The target is a DUF3253 domain-containing protein from an unclassified Salinisphaera.

Target sequence: MSRLEDADPIIAAIRRLTGSRGPDRTCCPSEVARRVAADDWRSAMSAVRAAAVTLACRGEIDICRGGLTLDPEAPLRGPIRLRRRGC

Starting nanobody, numbered sequentially along the chain: QVQLQESGGGLVQAGGSLRLSCAASGRIDEILITGWYRQAPGKERELVATIMSGGRTKYADSVRGRFTIARDNAKNTVYLQMNSLNPEDTAVYYCNAKIYNPGTLSAEDYWGQGTQVTVSS

Computed backbone of the complex, before any changes:
């Protein structure tokens, strides 16, 4: 049921931005936040990170740091990048 | 509000098999990650196996190839098939679920009460 719900504008923005970059390039959470909240983007950062974890658990994206794919089960601390999952 | 009910533990001979079940009940939007942890006497709780909503699994090295995790989303139930059991698998096994809460835009952890698995030599 919830897997078919994608009216969330943050999830939509992540899908769109990672989709345009493809599986070989990344984007940062602030790029997503700026698309959904413009000048108030810092207030959206925690929600963007939560949406990224949701999409990673669903298998739609990878969360990365320094070329390594991070485990969405672990707490995400520090800077991250988002990438469309290959295949 | 969310409760996890474990079943399937017990006493088994080395080389035997058991199947653990964990049923989640209550108001559940999306179980992002669910699985099993275990704690042997005098040791810290360790991950055994987890499965994500998208189907990706993770296993401790000590159980890889012997244990299989699966989930039934229609029943909100996760299973752990435990084959080729040895005495080192003796522990209390705990079910865990990380469930998304749209009200807080975050995932919350829920734990079962634990079920004892004892493997005799």
């Amino acid at each position: 049921m919830s897997r078919l719900e994608d009216a969330d504008p943050i999830i939509a923005a992540i899908r769109r931005l990672t989709g345009s970059r493809g599986p070989d390039r990344t984007c940062c959470p602030s790029e997503v936040a700026r698309r959904v909240a413009a000048d108030d983007w810092r207030s959206a950062m925690s929600a963007v990170r939560a949406a990224a974890v949701t999409l990673a658990c669903r298998g739609e994206i990878d969360i990365c740091r320094g070329g390594l794919t991070l485990d969405p089960e672990a707490p995400l601390r520090g800077p991250i990048r988002l990438r469309r999952r290959g295949c | 509000q969310v409760q996890l009910q474990e079943s399937g533990g017990g006493l088994v001979q080395a080389g035997g098999s058991l199947r653990l079940s964990c049923a989640a009940s209550g108001r559940i939007d999306e179980i992002l990650i669910t699985g099993w942890y275990r704690q042997a006497p005098g040791k810290e709780r360790e991950l055994v196996a987890t499965i994500m909503s998208g189907g990706r699994t993770k296993y401790a090295d000590s159980v890889r190839g012997r244990f299989t995790i699966a989930r039934d989303n229609a029943k909100n139930t996760v299973y752990l098939q435990m084959n080729s059991l040895n005495p080192e698998d003796t522990a209390v096994y705990y079910c865990n679920a990380k469930i998304y809460n749209p009200g807080t835009l975050s995932a919350e952890d829920y734990w079962g009460q634990g079920t004892q698995v004892t493997v005799s030599s």

All structures and effects described here come from a prediction model, and real binding may differ.

The first trial made three edits to the nanobody, L32R/T50S/S53N. Leu32 in CDR1 had rested on the target's Thr54 and Cys57. In CDR2, Thr50 had packed against and hydrogen-bonded to target Glu73, and Ser53 had hydrogen-bonded to the Cys57 backbone. The combination was predicted to be strongly deleterious, and the starting design remained the reference, the best design so far. No reliable binding mode emerged. A charge in place of leucine may have spoiled a nonpolar contact, but the three effects could not be separated.

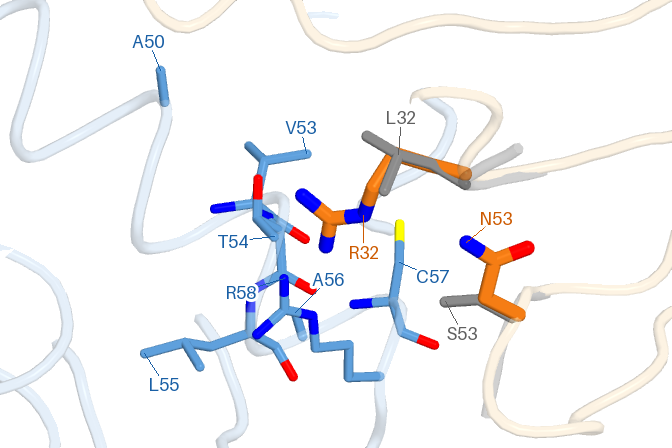
L32R and S53N overlaid on the earlier pose near target Thr54, Cys57 and Arg58, with old side chains gray, new ones orange and target residues blue. These views use one predicted model apiece and draw its polar contacts as dashes; a bond that most other predictions lack is treated as absent in the text.

Trial 2, G54T, replaced a CDR2 glycine whose backbone hydrogen-bonded to that of target Cys57. Predicted affinity fell sharply, and the model could not place the nanobody with confidence. Where two backbones approach this closely, a branched side chain may be hard to accommodate.

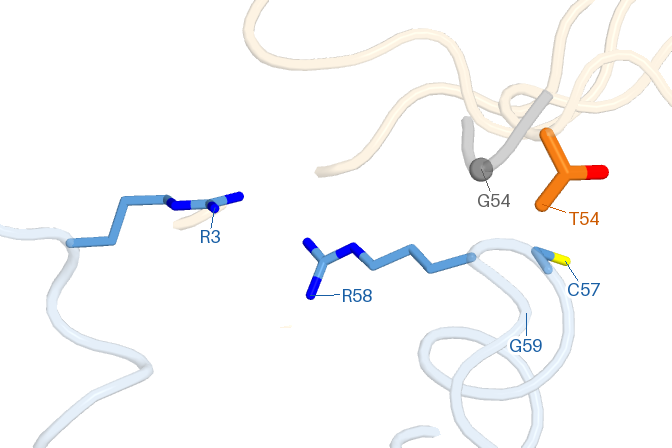
G54T beside target Cys57, Arg58 and Gly59.

L32Q, in trial 3, changed only the leucine lying against target Thr54 and Cys57. It came out far behind in the prediction, with no dependable pose. Glutamine is close to leucine in size but ends in a polar amide, which probably suited this small nonpolar patch poorly.

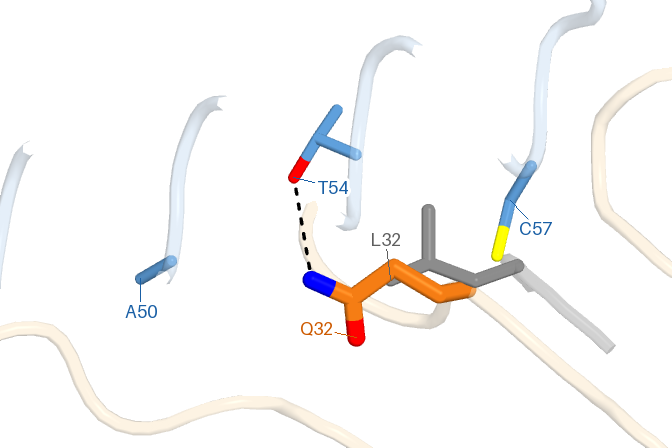
L32Q with target Ala50, Thr54 and Cys57.

Trial 4 reversed a charge in CDR2 with K58D. The lysine had formed a salt bridge with target Asp71. The edit was predicted to be highly deleterious and left the docking uncertain. An aspartate here would face both Asp71 and nearby Glu73, likely turning attraction into repulsion.

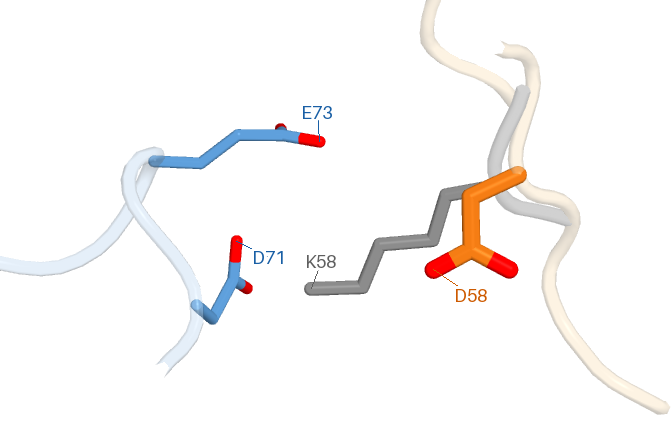
K58D superimposed on the earlier pose, near target Asp71 and Glu73.

In trial 5, P102R replaced a CDR3 proline that had no consistent contact with the target. Predicted affinity rose substantially, and the variant became the reference. The arginine only grazed target Asp6, while the nanobody's Tyr100 gained packing on target Ala50. These modest contacts hardly explained so large a gain. Removing proline may have let the loop settle differently, and a positive charge may have suited the acidic residues near the target's N-terminus.

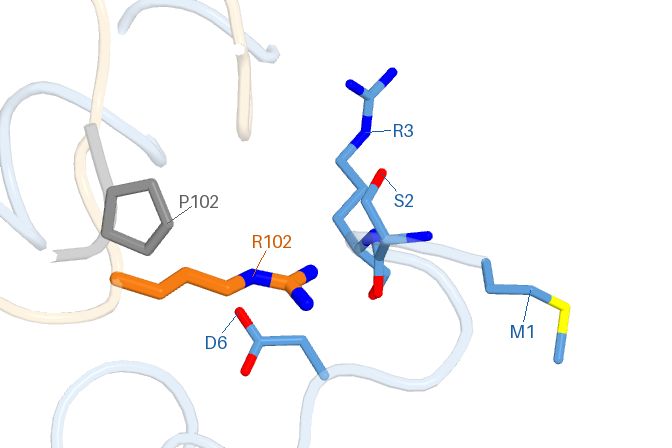
P102R near target Met1, Ser2, Arg3 and Asp6.

Trial 6 enlarged another CDR3 residue with A107F, where the alanine had only brushed target Ala50. The edit was predicted to be beneficial and was carried forward. The pose shifted, and the new ring lay against target Val53 and Glu73. The nanobody's Tyr100 also reached Val53, and its Lys98 gained packing and a salt bridge with Glu73. In exchange, nanobody Thr50 lost its hold on Glu73, and Tyr100 lost a hydrogen bond to target Asp8. The ring probably filled space that alanine had left empty, with the rearranged contacts outweighing the losses.

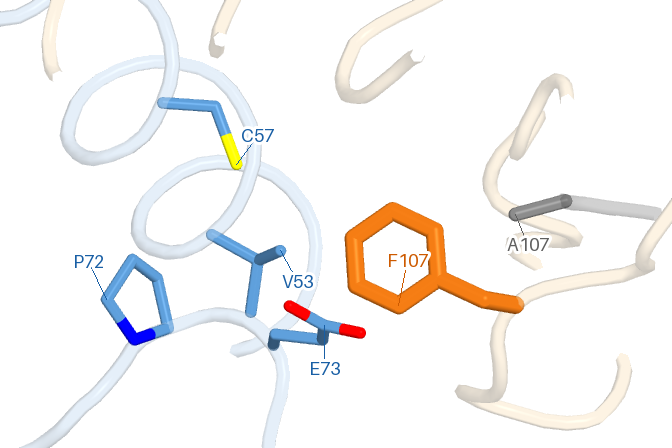
A107F with target Val53, Cys57, Pro72 and Glu73, the old binder overlaid on the new pose.

Trial 7 combined K98L/R102P/F107Y, all in CDR3. In the reference, Lys98 paired with target Glu73, Arg102 now bridged to target Asp8 and packed on Ala50, and Phe107 covered target Val53 and Glu73. The variant came out well behind in the prediction and had no trustworthy pose. It removed two positive charges that had acidic partners and undid the helpful edit of trial 5, so the effect of the added tyrosine hydroxyl could not be judged.

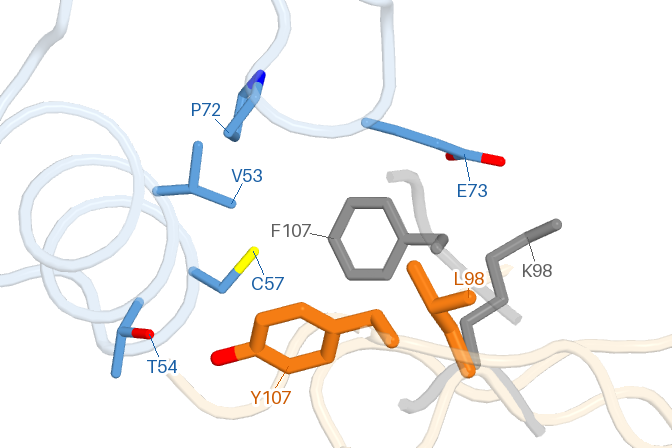
F107Y and K98L laid onto the earlier pose, near target Val53, Cys57, Pro72 and Glu73.

T34M/R56D/Y100L followed in trial 8. Thr34 in CDR1 had no lasting target contact, Arg56 in CDR2 sat near the like charge of target Arg85, and Tyr100 packed on target Ala50 and Val53. Predicted affinity rose, and all three edits entered the reference. Asp56 formed a salt bridge with Arg85, Leu100 kept both of the tyrosine's packing partners, and Met34 stayed out of contact. The nanobody's Leu105 lost its packing on target Ser46. Exchanging repulsion for attraction at position 56 was the most plausible source of the gain, although no variant tested it alone.

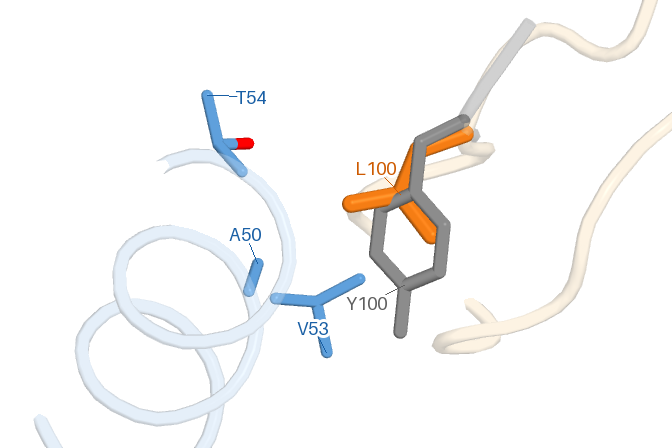
Y100L against target Ala50, Val53 and Thr54.

Trial 9 tested I33L, at a CDR1 isoleucine that touched target Cys57 and Glu73. The prediction put it far behind the reference, without a credible placement on the target. The two residues are isomers of similar hydrophobicity, so the site may depend on shape, with isoleucine's branch close to the backbone fitting better.

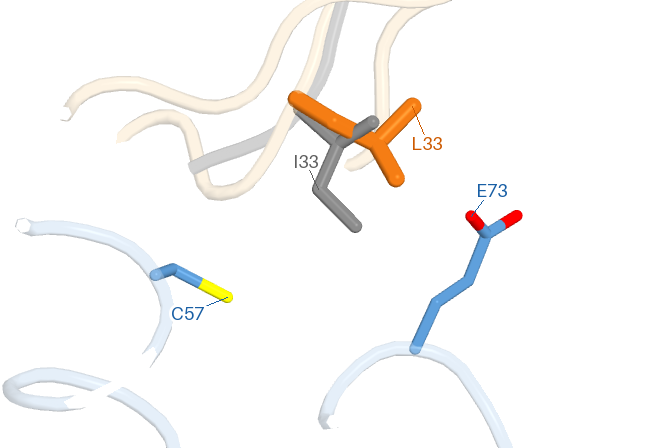
I33L overlaid on the earlier pose, beside target Cys57 and Glu73.

E30M, in trial 10, removed a CDR1 charge with mixed surroundings: Glu30 formed a salt bridge with target Arg58 but also lay close to target Glu5. Predicted affinity dropped steeply, and no clear pose was found. The attraction to Arg58 was apparently worth more than any relief from Glu5.

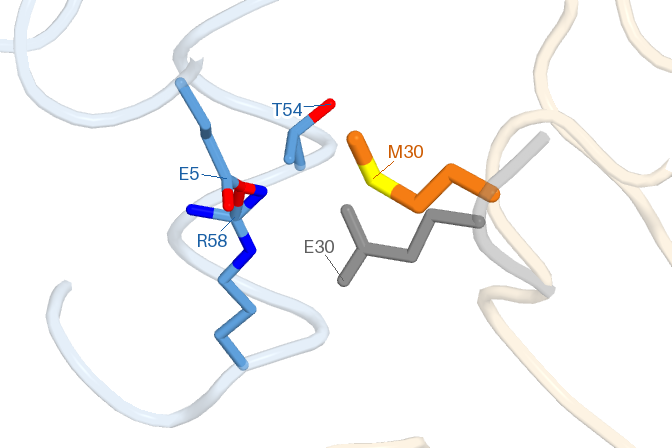
E30M set on the earlier pose, with target Glu5, Thr54 and Arg58.

Trial 11 introduced L100F where the leucine packed on target Ala50 and Val53. This was predicted to be strongly deleterious, and the complex was no longer modelled reliably. Bulk alone was a poor explanation, since tyrosine had occupied the position in earlier references. The missing hydroxyl or the other edits of trial 8 may have mattered, but the contacts did not settle it.

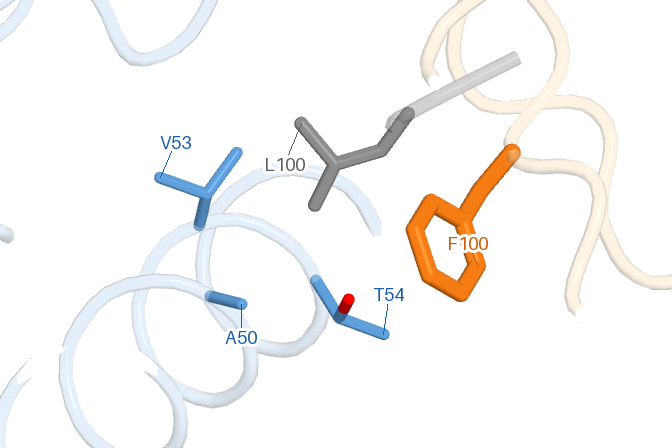
L100F superimposed on the earlier pose, by target Ala50, Val53 and Thr54.

In trial 12, K98N changed only the lysine that lay along target Glu73 and paired with its charge. A large fall in predicted affinity followed, with the binding mode unresolved. Asparagine is shorter and neutral, so it could probably supply neither the packing nor the salt bridge. The same loss may have contributed in trial 7.

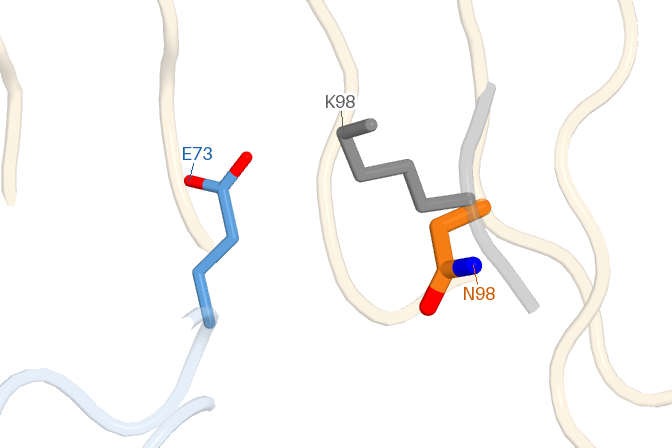
K98N laid onto the earlier pose, next to target Glu73.

Trial 13 brought together L32I/D56E/R102Y. Leu32 had packed on target Thr54 and Cys57, Asp56 had paired with target Arg85, and Arg102 had rested on target Ala50. The set came out far behind in the prediction. Ile32 kept the leucine's partners, but Glu56 made only glancing contact with Arg85. Tyr102 packed on target Leu4, Ala50 and Ala51 and hydrogen-bonded to target Thr54 and, through a backbone interaction, Ser46. Meanwhile the nanobody's Lys98 lost Glu73, and its Phe107 lost Val53. The tyrosine's new contacts evidently did not make up for the loss of established ones, though no single edit could be blamed.

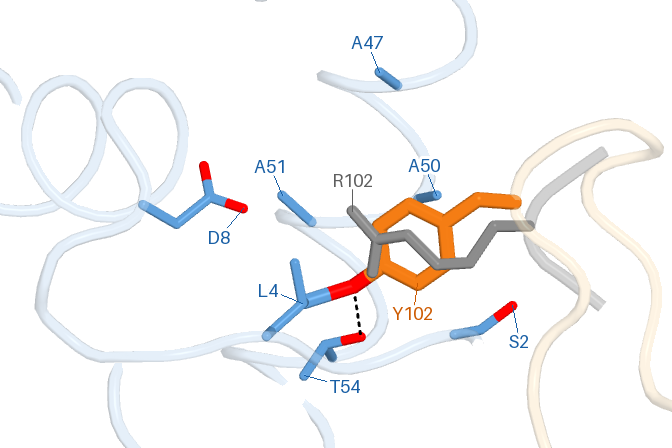
R102Y among target Leu4, Asp8, Ala50, Ala51 and Thr54.

Trial 14, G54A, added just a methyl group to the glycine that bonded backbone to backbone with target Cys57. Predicted affinity fell markedly. The hydrogen bond survived, the methyl packed on target Arg58, and nanobody Glu30 moved away from target Glu5, none of which explained the decline. Taken with G54T, the result suggested that this turn needs a backbone shape or a closeness of approach that glycine allows most easily.

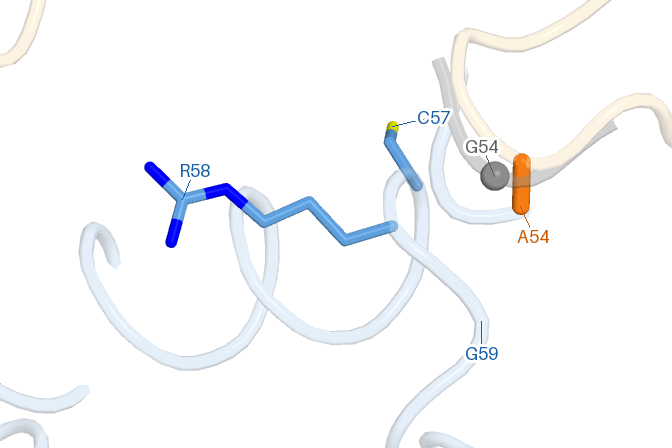
G54A alongside target Cys57, Arg58 and Gly59.

E30D, in trial 15, shortened the glutamate that bridged to target Arg58 and lay near target Glu5. The edit was predicted to be deleterious, though less so than E30M. Asp30 lost the salt bridge while remaining close to Glu5. The position therefore seemed to need both a negative charge and enough length to deliver it to Arg58.

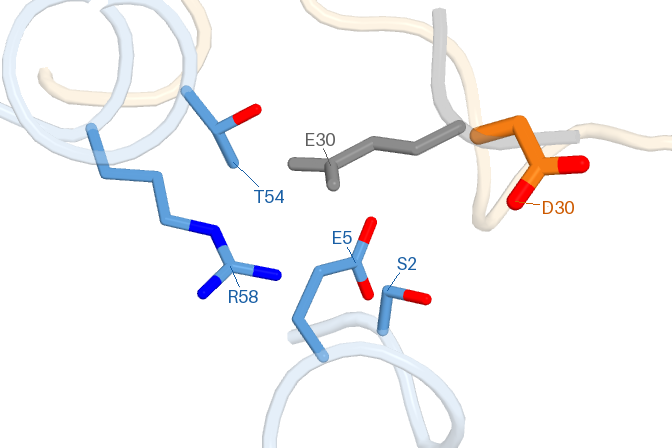
E30D with target Glu5, Thr54 and Arg58.

Trial 16 applied F107R to the ring that covered target Val53 and Glu73. It finished far behind the reference in the prediction. The arginine still touched Val53 and hydrogen-bonded to the backbone of target Pro72, and nanobody Met52 picked up packing on Glu73. However, Lys98 lost its packing and salt bridge with Glu73, and Leu100 came off target Ala50. The phenyl ring may have supported those neighboring CDR3 contacts in a way that a flexible, charged chain could not.

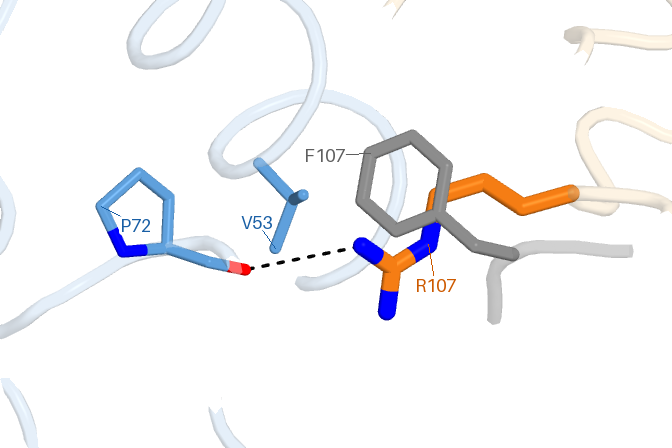
F107R near target Val53 and Pro72, with the old binder superimposed on the new pose.

With L32F, trial 17 placed an aromatic ring where leucine met target Thr54 and Cys57. The predicted effect was strongly deleterious, and the model settled on no convincing pose. Since glutamine had also fared poorly, this site on the target helix probably required leucine's size and shape as well as its nonpolar character.

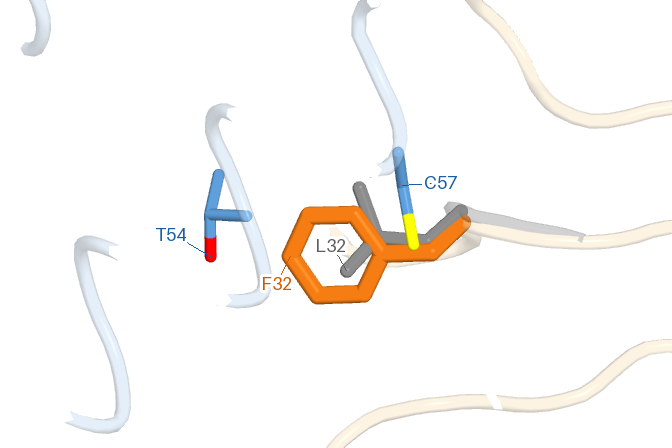
L32F overlaid on the earlier pose, against target Thr54 and Cys57.

Trial 18 combined E30D/L32Y/M52S. Glu30 had paired with target Arg58, Leu32 had packed on target Thr54 and Cys57, and Met52 in CDR2 had lain against Cys57 and Pro72. Predicted affinity fell heavily, and the docking was again uncertain. E30D had already been unfavorable alone, and tyrosine resembled the phenylalanine of trial 17. Serine would probably give up the methionine's packing too, but its share of the loss was unknown.

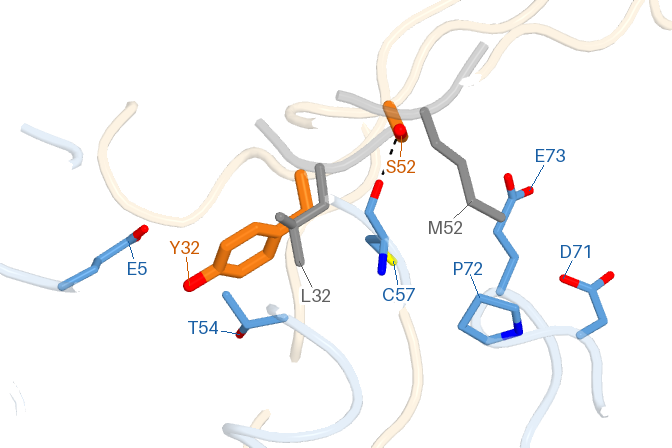
M52S and L32Y with target Thr54, Cys57, Pro72 and Glu73.

Trial 19 made three CDR2 edits, M52F/S53D/D56E. Met52 had packed on target Cys57 and Pro72, Ser53 had hydrogen-bonded to the Cys57 backbone, and Asp56 had bridged to target Arg85. The variant came out behind in the prediction. Phe52 packed on Pro72 and Glu73 but no longer on Cys57, Asp53 bonded to Cys57 through its own backbone, and Glu56 kept the salt bridge. In CDR1, Glu30 moved away from both target Glu5 and Arg58. Losing the Arg58 pairing and some of the cover over Cys57 may have accounted for the drop.

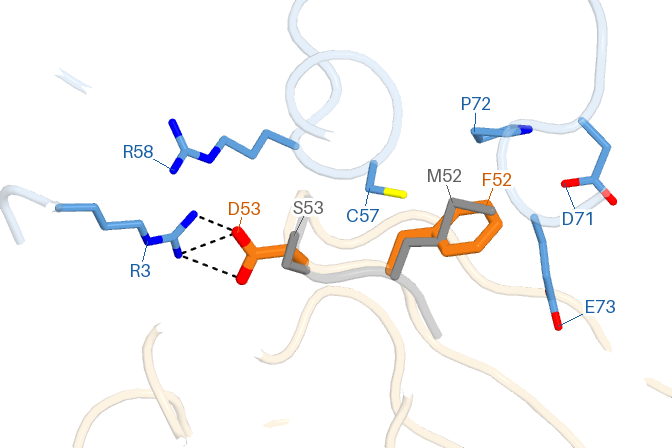
M52F and S53D near target Cys57, Arg58, Pro72 and Glu73.

The best design overall was the reference established in trial 8, carrying T34M/R56D/Y100L/P102R/A107F. Its interface was modelled with confidence, and its predicted affinity was far above that of the starting nanobody.

Final sequence: QVQLQESGGGLVQAGGSLRLSCAASGRIDEILIMGWYRQAPGKERELVATIMSGGDTKYADSVRGRFTIARDNAKNTVYLQMNSLNPEDTAVYYCNAKILNRGTLSFEDYWGQGTQVTVSS

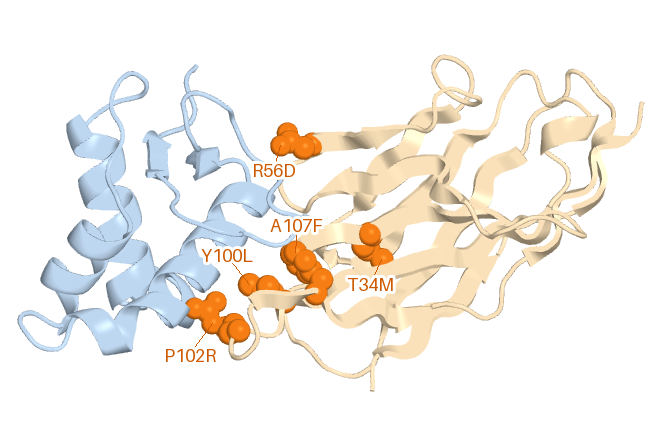
The whole final complex, with the target pale blue, the nanobody pale orange and the side chains that differ from the start as orange spheres.

The predictions favored a binder that fitted closely over the target helix from Arg49 to Arg58 and the loop bearing Pro72 and Glu73. Around target Cys57, they favored the nanobody's original Leu32, Ile33 and Met52 for packing, with Ser53 and Gly54 hydrogen-bonding to the target backbone. In CDR3, they favored Leu100 on target Ala50 and Val53, Phe107 across Val53 and Glu73, and arginine over proline at position 102, while the unedited Leu105 rested on Arg49 and Ala50.

Around this packing, the preferred charges complemented the target's: Glu30 for its Arg58, Asp56 for its Arg85, Lys58 for its Asp71 and Glu73, and Lys98 for its Glu73. The support for Met52, Ser53, Asp56 and Leu100 rested wholly or partly on combined edits. The changes to avoid, by these predictions, were any side chain at nanobody position 54, polar or aromatic replacements for Leu32, reshaping Ile33, phenylalanine at 100, arginine at 107, and removing, reversing or shortening a paired charge. New contacts were generally a poor trade when they came at the expense of the salt bridges to target Arg58 and Glu73.